# Antibody Variants Against a DUF3263 Domain-Containing Protein

Target, a DUF3263 domain-containing protein: MTDGGQAGDTGDTGGAAADATPGPLTPAEAAVLAYEGHSWPGPGAKERAIREALGLTPVSYYQLLNALMDDPRALAHAPGTVNRLRRIRAAQRARR

Starting antibody Fv, numbered sequentially along each chain: VH: QITLKESGPTLVKPTQTLTLTCTVSGFSLTKYSVHWIRQPPGKALEWLGVINVYDMKVYNAAFMSRLTITKDNSKNQVVLTMNNMDPVDTATYYCARWGPGGYGFGYWGQGTLVTVSS VL: DIQMTQSPSSLSASVGDRVTITCKASQDIGSELAWYQQKPGKAPKLLIYDASTRATGVPDRFSGSGYGTDFTFTISSLQPEDIATYFCQQELFTQATFGQGTKLEIK

Computed backbone of the complex, before any changes:
Amino acid sequence: MTDGGQAGDTGDTGGAAADATPGPLTPAEAAVLAYEGHSWPGPGAKERAIREALGLTPVSYYQLLNALMDDPRALAHAPGTVNRLRRIRAAQRARR
Amino acid sequence: QITLKESGPTLVKPTQTLTLTCTVSGFSLTKYSVHWIRQPPGKALEWLGVINVYDMKVYNAAFMSRLTITKDNSKNQVVLTMNNMDPVDTATYYCARWGPGGYGFGYWGQGTLVTVSS
Amino acid sequence: DIQMTQSPSSLSASVGDRVTITCKASQDIGSELAWYQQKPGKAPKLLIYDASTRATGVPDRFSGSGYGTDFTFTISSLQPEDIATYFCQQELFTQATFGQGTKLEIK
């Protein structure tokens, strides 16, 4: 099959070459990234939404987000958000 | 009026699978997550797991090998399935939701006692 | 895993008494602590969250304080309807853990 670019797995078949094409995020993973791109009225509003809708504590949420920030699927999905978050994380780690 | 109500069998034999249904009213499963929590007689509450608005599940590590939570948004139902029941699993099972503001479990079902015995 | 240890396990007090229950977390949980009341045969009722914030409709005789690992729950003037078991719960991690409870009786 050629690399003609169509829906599904048909475009980039092959062992190591298939690893270069990120798959889609789950709806939950996409929601976490959307929460990070959303303009919240304040940190309290974001925390309430994380707890109520996602059923996560903030600690658990940020653990998931941190793993997503290293995921090439997340970078492909929301590059601006992921790059911004990586910069913030790098700055926070430099201050520790 | 926010309500949660557990239903299902009250007696289960060892090794059998427990299935409990939480029926919710007054809120949408597309907007709020639902938790399962149990209480063995005379003992502390034990958190079992949560299913969120996107079907993401988090389970208590001690139970995750035999625990499944699913839901049907259109039926307002959240379902707990627990395999390989043992007499130590005898408990009152609750479904619950975070209270306003997302702090603490502010809304609880009435609970259902499940006895596991021969 | 975060353990929540309550003290005392039971107590008796008279109407009008000040009652104090403590809860210790096995690690620093900040203010991420809730208190519940449970009457026999009933589901728990949330009283306090975020260590010190009363839930809606909870009488102001109920209060909470603490930060880090040491937390206190207080009933300023015990009423007959306060007979119950009281539990703390850490809310720092999604997998909640609960204290073993304090059974409160009226003399």
């Amino acid at each position: 099959m050629t690399d003609g670019g169509q829906a599904g797995d048909t475009g980039d078949t092959g062992g190591a070459a298939a690893d270069a094409t990120p798959g889609p995020l789950t709806p939950a993973e996409a929601a976490v990234l959307a929460y990070e791109g959303h303009s919240w009225p304040g940190p309290g509003a974001k925390e309430r939404a994380i707890r109520e809708a996602l059923g996560l504590t903030p600690v658990s949420y940020y653990q998931l987000l941190n793993a997503l920030m290293d995921d090439p699927r997340a970078l492909a999905h929301a590059p601006g958000t992921v790059n911004r978050l990586r910069r913030i994380r790098a700055a926070q780690r430099a201050r520790r | 009026q926010i309500t949660l109500k557990e239903s299902g069998p009250t007696l289960v034999k060892p090794t059998q699978t427990l299935t409990l249904t939480c029926t919710v009213s007054g809120f949408s499963l597309t907007k709020y997550s639902v938790h399962w929590i149990r209480q063995p007689p005379g003992k502390a509450l034990e958190w079992l797991g949560v299913i969120n608005v996107y079907d993401m599940k988090v389970y208590n590590a001690a139970f995750m090998s035999r625990l499944t939570i699913t839901k049907d948004n259109s039926k307002n139902q959240v379902v707990l399935t627990m395999n390989n029941m043992d007499p130590v699993d005898t408990a009152t099972y609750y479904c619950a939701r975070w209270g306003p503001g997302g702090y603490g479990f502010g809304y609880w079902g009435q609970g259902t006692l499940v006895t596991v015995s021969s | 895993d975060i353990q929540m240890t309550q003290s005392p396990s039971s107590l008796s007090a008279s109407v009008g008494d000040r009652v104090t229950i403590t809860c210790k977390a096995s690690q620093d949980i900040g203010s991420e602590l809730a208190w519940y009341q449970q009457k026999p045969g009933k589901a728990p009722k949330l009283l306090i969250y975020d260590a010190s914030t009363r839930a809606t409709g909870v009488p102001d005789r109920f209060s909470g304080s603490g930060y880090g690992t040491d937390f206190t729950f207080t009933i300023s003037s015990l009423q007959p309807e306060d007979i119950a078991t009281y539990f703390c719960q850490q809310e720092l991690f999604t997998q909640a853990t609960f204290g073993q409870g304090t059974k409160l009786e009226i003399k």

All structures and outcomes here were predicted, not measured, and real binding may differ.

## Mutant 1: heavy Tyr54Asp

The heavy Tyr54Asp variant, modelled with the target, was seemingly a far weaker binder than the starting design, the initial baseline. In CDR-H2, the tyrosine had rested against target Ala31 and Leu54, whereas aspartate yielded no reliable complex. A short, charged side chain probably suited this nonpolar patch poorly.

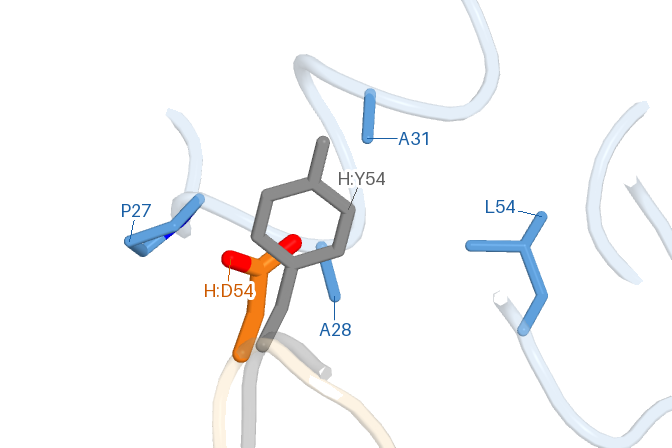
Heavy Tyr54Asp overlaid on the baseline pose, with the old side chain gray, the new one orange and target Pro27, Ala28, Ala31 and Leu54 blue. Each close-up shows one of several predicted models, with close polar atoms joined by dashes; the text goes by what most predictions agree on, which may be fewer bonds.

## Mutant 2: heavy Ser33Arg

With heavy Ser33Arg in place, predicted engagement of the target was far worse than the baseline's. This CDR-H1 serine had hydrogen-bonded to the backbone of target Glu52 through both its backbone and its hydroxyl. The mutant could not be placed with confidence, perhaps because so close an approach left no room for arginine.

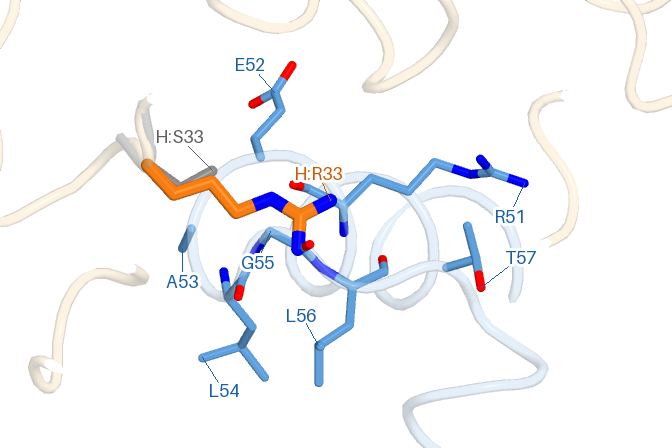
Heavy Ser33Arg overlaid on the baseline pose beside target Arg51 through Thr57.

## Mutant 3: heavy Asn52Val and Gly101Asn

Predicted affinity with heavy Asn52Val and Gly101Asn was severely compromised. Heavy Asn52 had lain against target Leu54 and hydrogen-bonded to its backbone, while the heavy Gly101 backbone had bonded to target Glu52. Valine lacks a hydrogen-bonding side chain and asparagine is less flexible than glycine, but no dependable structure emerged, and either edit could have been responsible.

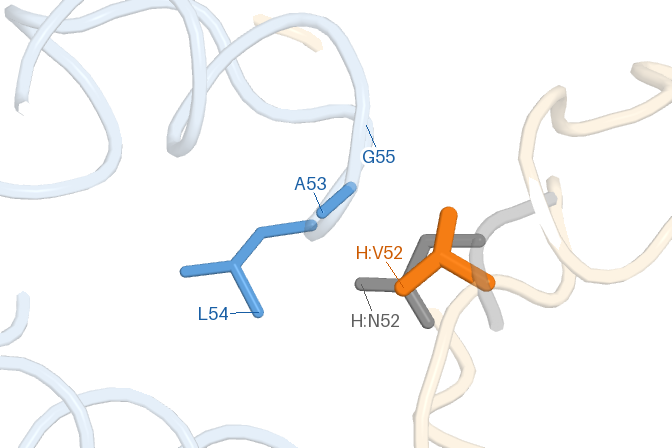
Heavy Asn52Val beside target Ala53, Leu54 and Gly55.

## Mutant 4: heavy Tyr54Pro and light Phe93Met

When heavy Tyr54Pro and light Phe93Met were applied, computed binding went down. Both removed aromatic rings, the first from target Ala31 and Leu54 and the second from target Val59. Lost packing was a plausible cause, although the new arrangement was uncertain and the edits' effects could not be separated.

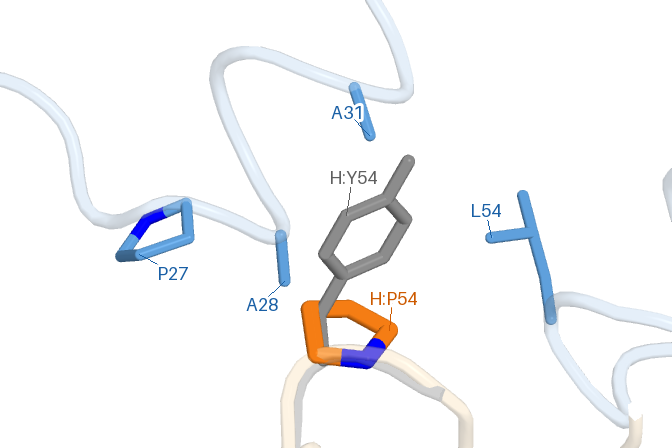
Heavy Tyr54Pro overlaid on the baseline pose near target Pro27, Ala28, Ala31 and Leu54.

## Mutant 5: heavy Tyr54Asn

In terms of predicted binding, heavy Tyr54Asn made the antibody inferior to the baseline. No trustworthy pose remained once the ring against target Ala31 and Leu54 was gone. Since asparagine is neutral, the result suggested that avoiding charge was not enough and that the patch needed a broad nonpolar partner.

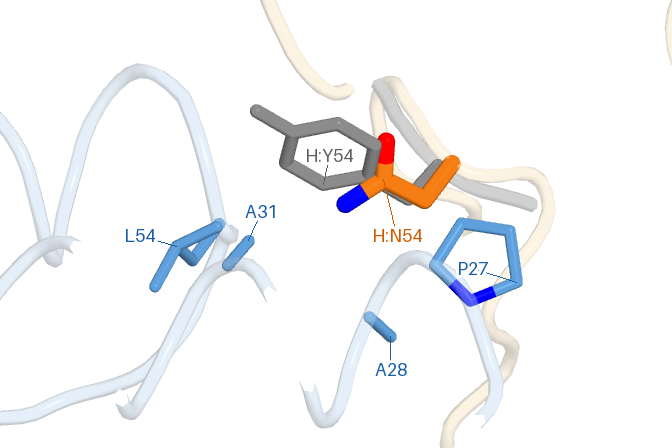
Heavy Tyr54Asn overlaid on the baseline pose near target Pro27, Ala28, Ala31 and Leu54.

## Mutant 6: heavy Ser33Ala

The expected effect of heavy Ser33Ala on affinity was highly beneficial, and this mutant became the baseline. Alanine kept the backbone hydrogen bond with target Glu52 while giving up the one made by the hydroxyl. The antibody shifted, and heavy Tyr103 lost its bond to target Glu47 and its packing against target Arg51. These losses did not explain the gain; possibly a methyl group fitted the tight site better than a hydroxyl that had to shed water.

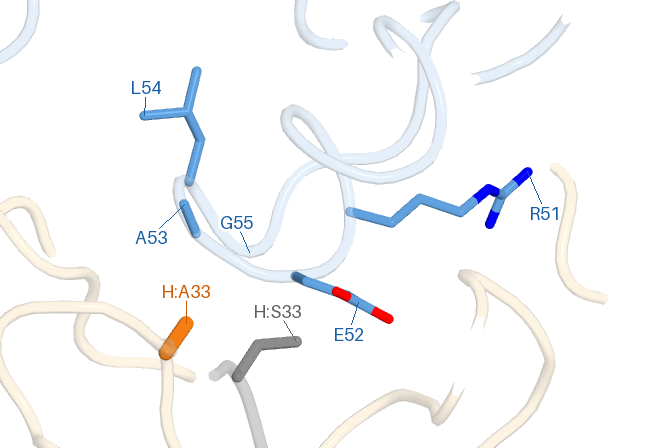
Heavy Ser33Ala beside target Arg51 through Gly55.

## Mutant 7: heavy Ala33Thr and Gly101Tyr

The variant carrying heavy Ala33Thr and Gly101Tyr was modelled as a much weaker binder. Threonine kept the backbone bond with target Glu52, restored a hydroxyl bond to it and touched target Ala53 and Gly55. Tyrosine leaned on target Arg48, but the glycine's bond to target Glu52 disappeared. Despite the added contacts, bulk at either position may have disturbed a close fit.

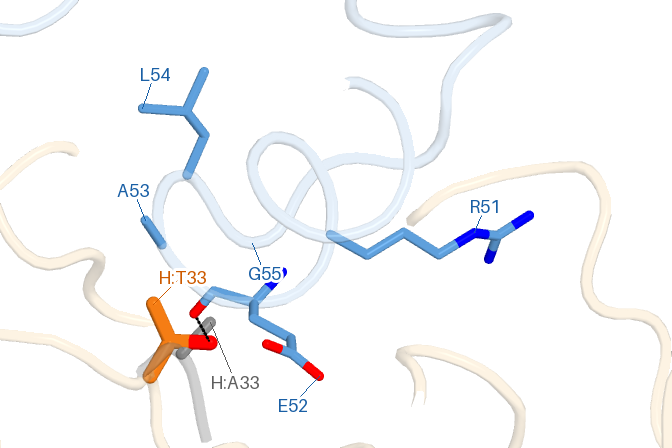
Heavy Ala33Thr beside target Arg51 through Gly55.

## Mutant 8: heavy Val58Leu and light Thr94Val

With heavy Val58Leu and light Thr94Val, the target was predicted to be engaged far less well. Heavy Val58 had only grazed the target, whereas light Thr94 had packed against target Leu56 and hydrogen-bonded with target Thr57 and Ser60. Valine resembles threonine in shape but lacks its hydroxyl, which may have mattered, though the pair gave no convincing complex to inspect.

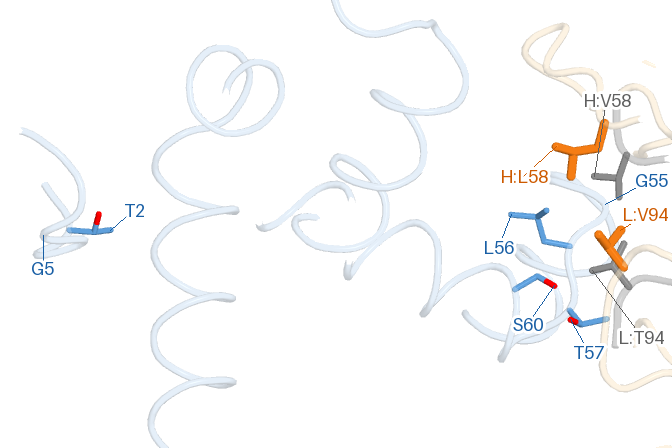
Light Thr94Val and heavy Val58Leu with target residues including Leu56, Thr57 and Ser60.

## Mutant 9: heavy Tyr54Trp

Heavy Tyr54Trp left computed affinity compromised. In the baseline, tyrosine covered target Pro27, Ala28, Ala31 and Leu54. Tryptophan reached target Tyr35 but lost target Ala28, suggesting that the larger ring matched the contour of the patch less closely.

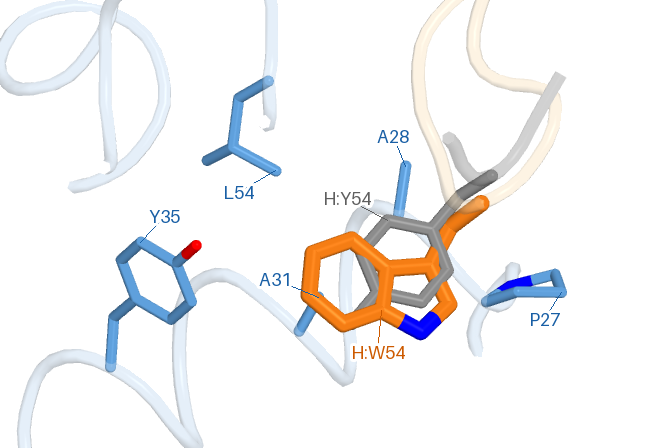
Heavy Tyr54Trp among target Pro27, Ala28, Ala31, Tyr35 and Leu54.

## Mutant 10: heavy Tyr54Gly and Pro100Ala

Once heavy Tyr54Gly and Pro100Ala were introduced, predicted binding fell. Glycine merely brushed target Pro27, and alanine lost the proline's faint contact with target Glu52. Heavy Trp98 gained packing against that glutamate, but heavy Gly101 and Gly102 lost their backbone bonds to it. Both an uncovered patch and a loosened CDR-H3 could have contributed.

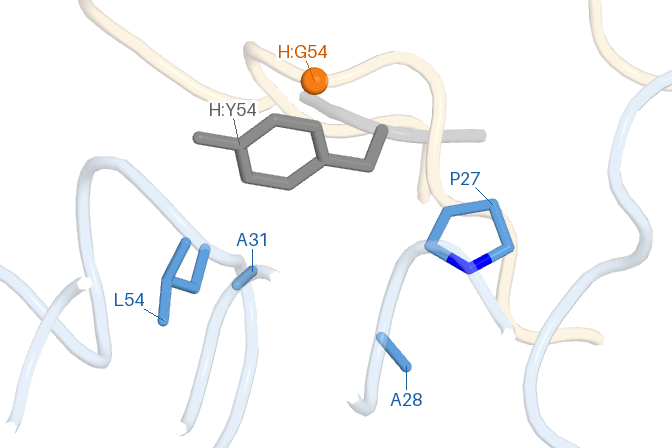
Heavy Tyr54Gly near target Pro27, Ala28, Ala31 and Leu54.

## Mutant 11: heavy Tyr54Arg

In modelled binding, heavy Tyr54Arg made the antibody greatly inferior to the baseline. Of the tyrosine's partners, arginine retained only target Ala31. Together with the aspartate result, this implied that the patch tolerated neither sign of charge.

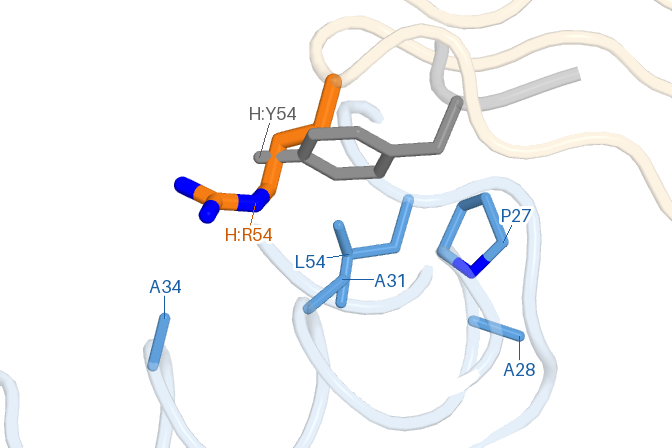
Heavy Tyr54Arg near target Pro27, Ala28, Ala31, Ala34 and Leu54.

## Mutant 12: heavy Ala33Arg and Val58Tyr

The predicted effect of heavy Ala33Arg and Val58Tyr on affinity was strongly detrimental. Alanine had bonded to the target Glu52 backbone and valine had skimmed target Gly5 and Leu56, but the mutant's placement was unresolved. Crowding by arginine was consistent with mutant 2; the tyrosine's share remained unknown.

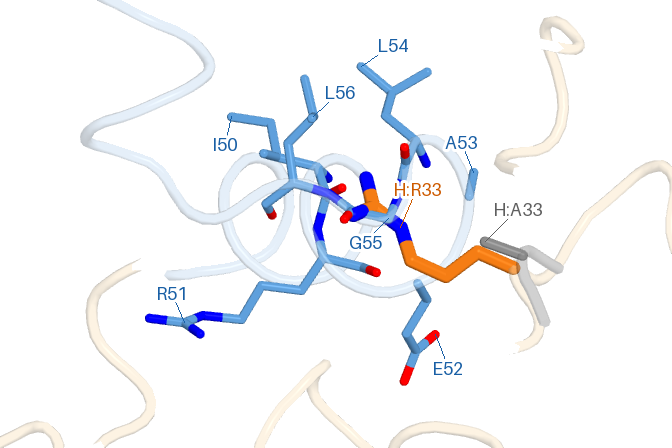
Heavy Ala33Arg overlaid on the baseline pose beside target Ile50 through Leu56.

## Mutant 13: heavy Val53Leu and Val58Ile

The heavy Val53Leu and Val58Ile variant, modelled in complex, seemed about equal to the baseline as a binder and was not retained. Leucine still touched target Ala53 but lost the backbone bond to it. Isoleucine settled against target Leu56, and heavy Trp98 against target Glu52, so gains and losses may have cancelled.

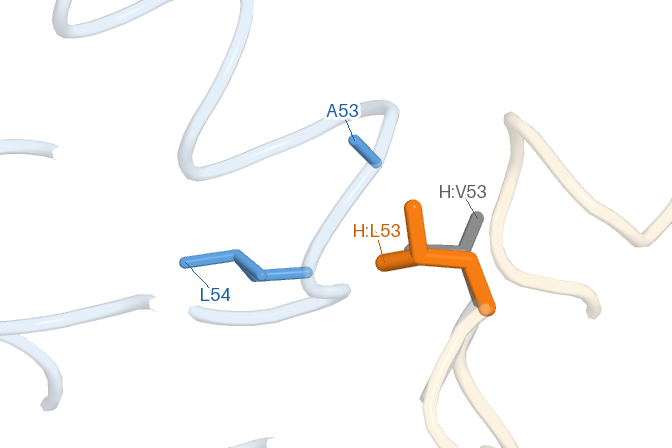
Heavy Val53Leu beside target Ala53 and Leu54.

## Mutant 14: heavy Val58Leu

With heavy Val58Leu alone, computed engagement was worse than the baseline's. Valine had made glancing contact with target Gly5 and Leu56, and leucine only with the latter, which hardly explained the decline. The steeper drop in mutant 8 suggested that light Thr94Val had carried its own cost.

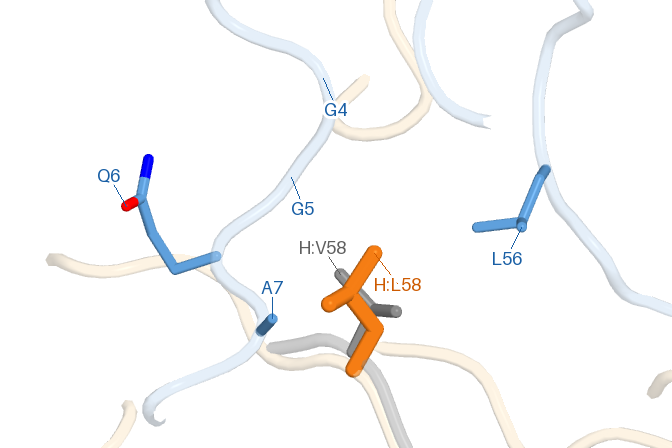
Heavy Val58Leu, with the baseline overlaid on the new pose, near target Gly4 through Ala7 and Leu56.

## Mutant 15: light Leu92Tyr and Phe93Glu

Predicted affinity with light Leu92Tyr and Phe93Glu was improved, and both CDR-L3 edits entered the baseline. Tyrosine preserved the backbone bond to target Thr57 and the packing against target Val59. Glutamate gave up the phenylalanine's contact with that valine and lay loosely near target Thr57 and Ser60. Heavy Tyr103 came to rest on target Glu47, while heavy Gly101 lost its bond to target Glu52. These contacts offered no clear explanation, and neither edit could be credited alone.

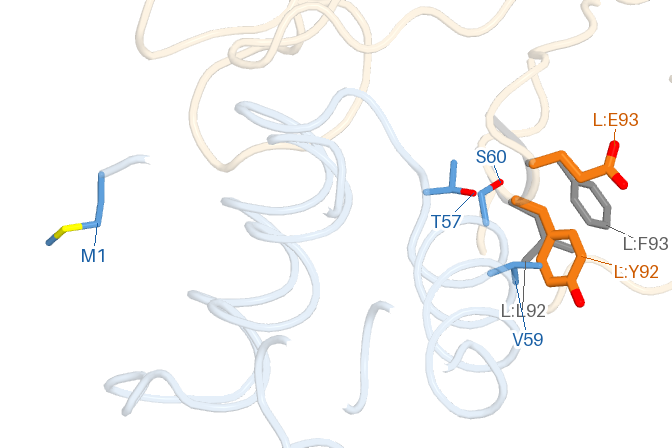
Light Leu92Tyr and Phe93Glu near target Met1, Thr57, Val59 and Ser60.

## Mutant 16: heavy Trp98Leu and light Glu32Lys

When heavy Trp98Leu and light Glu32Lys were applied, computed binding went up, and both were carried forward. Leucine packed against target Arg51 as tryptophan had. In CDR-L1, glutamate had formed a salt bridge with target Arg51 while lying near the like-charged target Glu47. Lysine reversed this, pairing with target Glu47 and lying near target Arg51. The new balance of attraction and repulsion may have been better, but the smaller leucine could equally have helped.

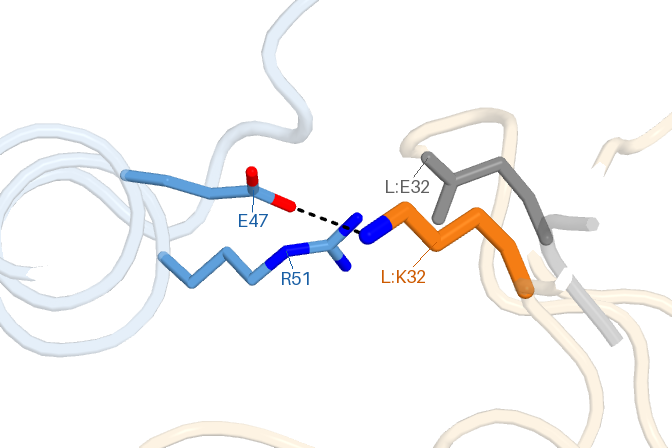
Light Glu32Lys beside target Glu47 and Arg51.

## Mutant 17: heavy Val53Met and Tyr54Phe

For predicted binding, heavy Val53Met and Tyr54Phe left the antibody inferior to the baseline. Methionine preserved the valine's backbone bond and packing with target Ala53. Phenylalanine held target Ala31 and Leu54 but exchanged target Pro27 and Ala28 for Tyr35. That altered coverage may have been costly, although methionine could not be ruled out.

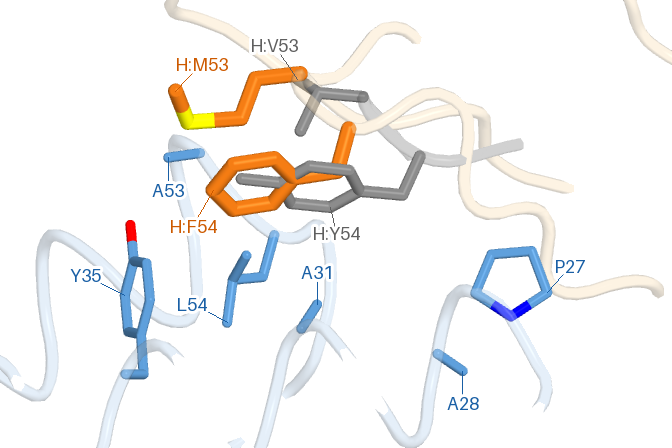
Heavy Tyr54Phe and Val53Met among target Pro27, Ala28, Ala31, Tyr35, Ala53 and Leu54.

## The resulting design and the target's preferences

The best design was mutant 16, predicted to bind far better than the start and modelled with a confident interface. It carried heavy Ser33Ala and Trp98Leu with light Glu32Lys, Leu92Tyr and Phe93Glu.

Final sequence: VH: QITLKESGPTLVKPTQTLTLTCTVSGFSLTKYAVHWIRQPPGKALEWLGVINVYDMKVYNAAFMSRLTITKDNSKNQVVLTMNNMDPVDTATYYCARLGPGGYGFGYWGQGTLVTVSS VL: DIQMTQSPSSLSASVGDRVTITCKASQDIGSKLAWYQQKPGKAPKLLIYDASTRATGVPDRFSGSGYGTDFTFTISSLQPEDIATYFCQQEYETQATFGQGTKLEIK

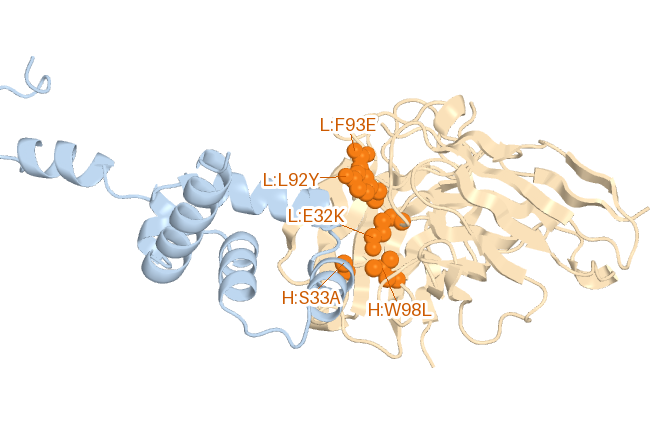
The final complex, with the target pale blue, the antibody pale orange and side chains differing from the start as orange spheres.

The predictions favored a close approach to the backbone of target Glu52, Ala53 and Leu54, held by hydrogen bonds from heavy Ala33, Val53 and Asn52, respectively. A small, nonpolar side chain at heavy position 33 gave the only large gain. Tyrosine at heavy position 54, covering target Pro27, Ala28, Ala31 and Leu54, outranked every variant that replaced it, and heavy Met56 added nonpolar packing nearby.

The favored design surrounded target Glu47 and Arg51 with heavy Leu98, heavy Tyr103 and a positive light Lys32. Light Tyr92 and the hydroxyl-bearing light Thr94 held the target between Leu56 and Ser60. The retained edits in these regions were supported only as pairs.

The predictions argued against arginine at heavy position 33, charge or loss of the ring at heavy position 54, and leucine at heavy position 58. Less directly, they favored keeping heavy Asn52, heavy Gly101 and the hydroxyl of light Thr94.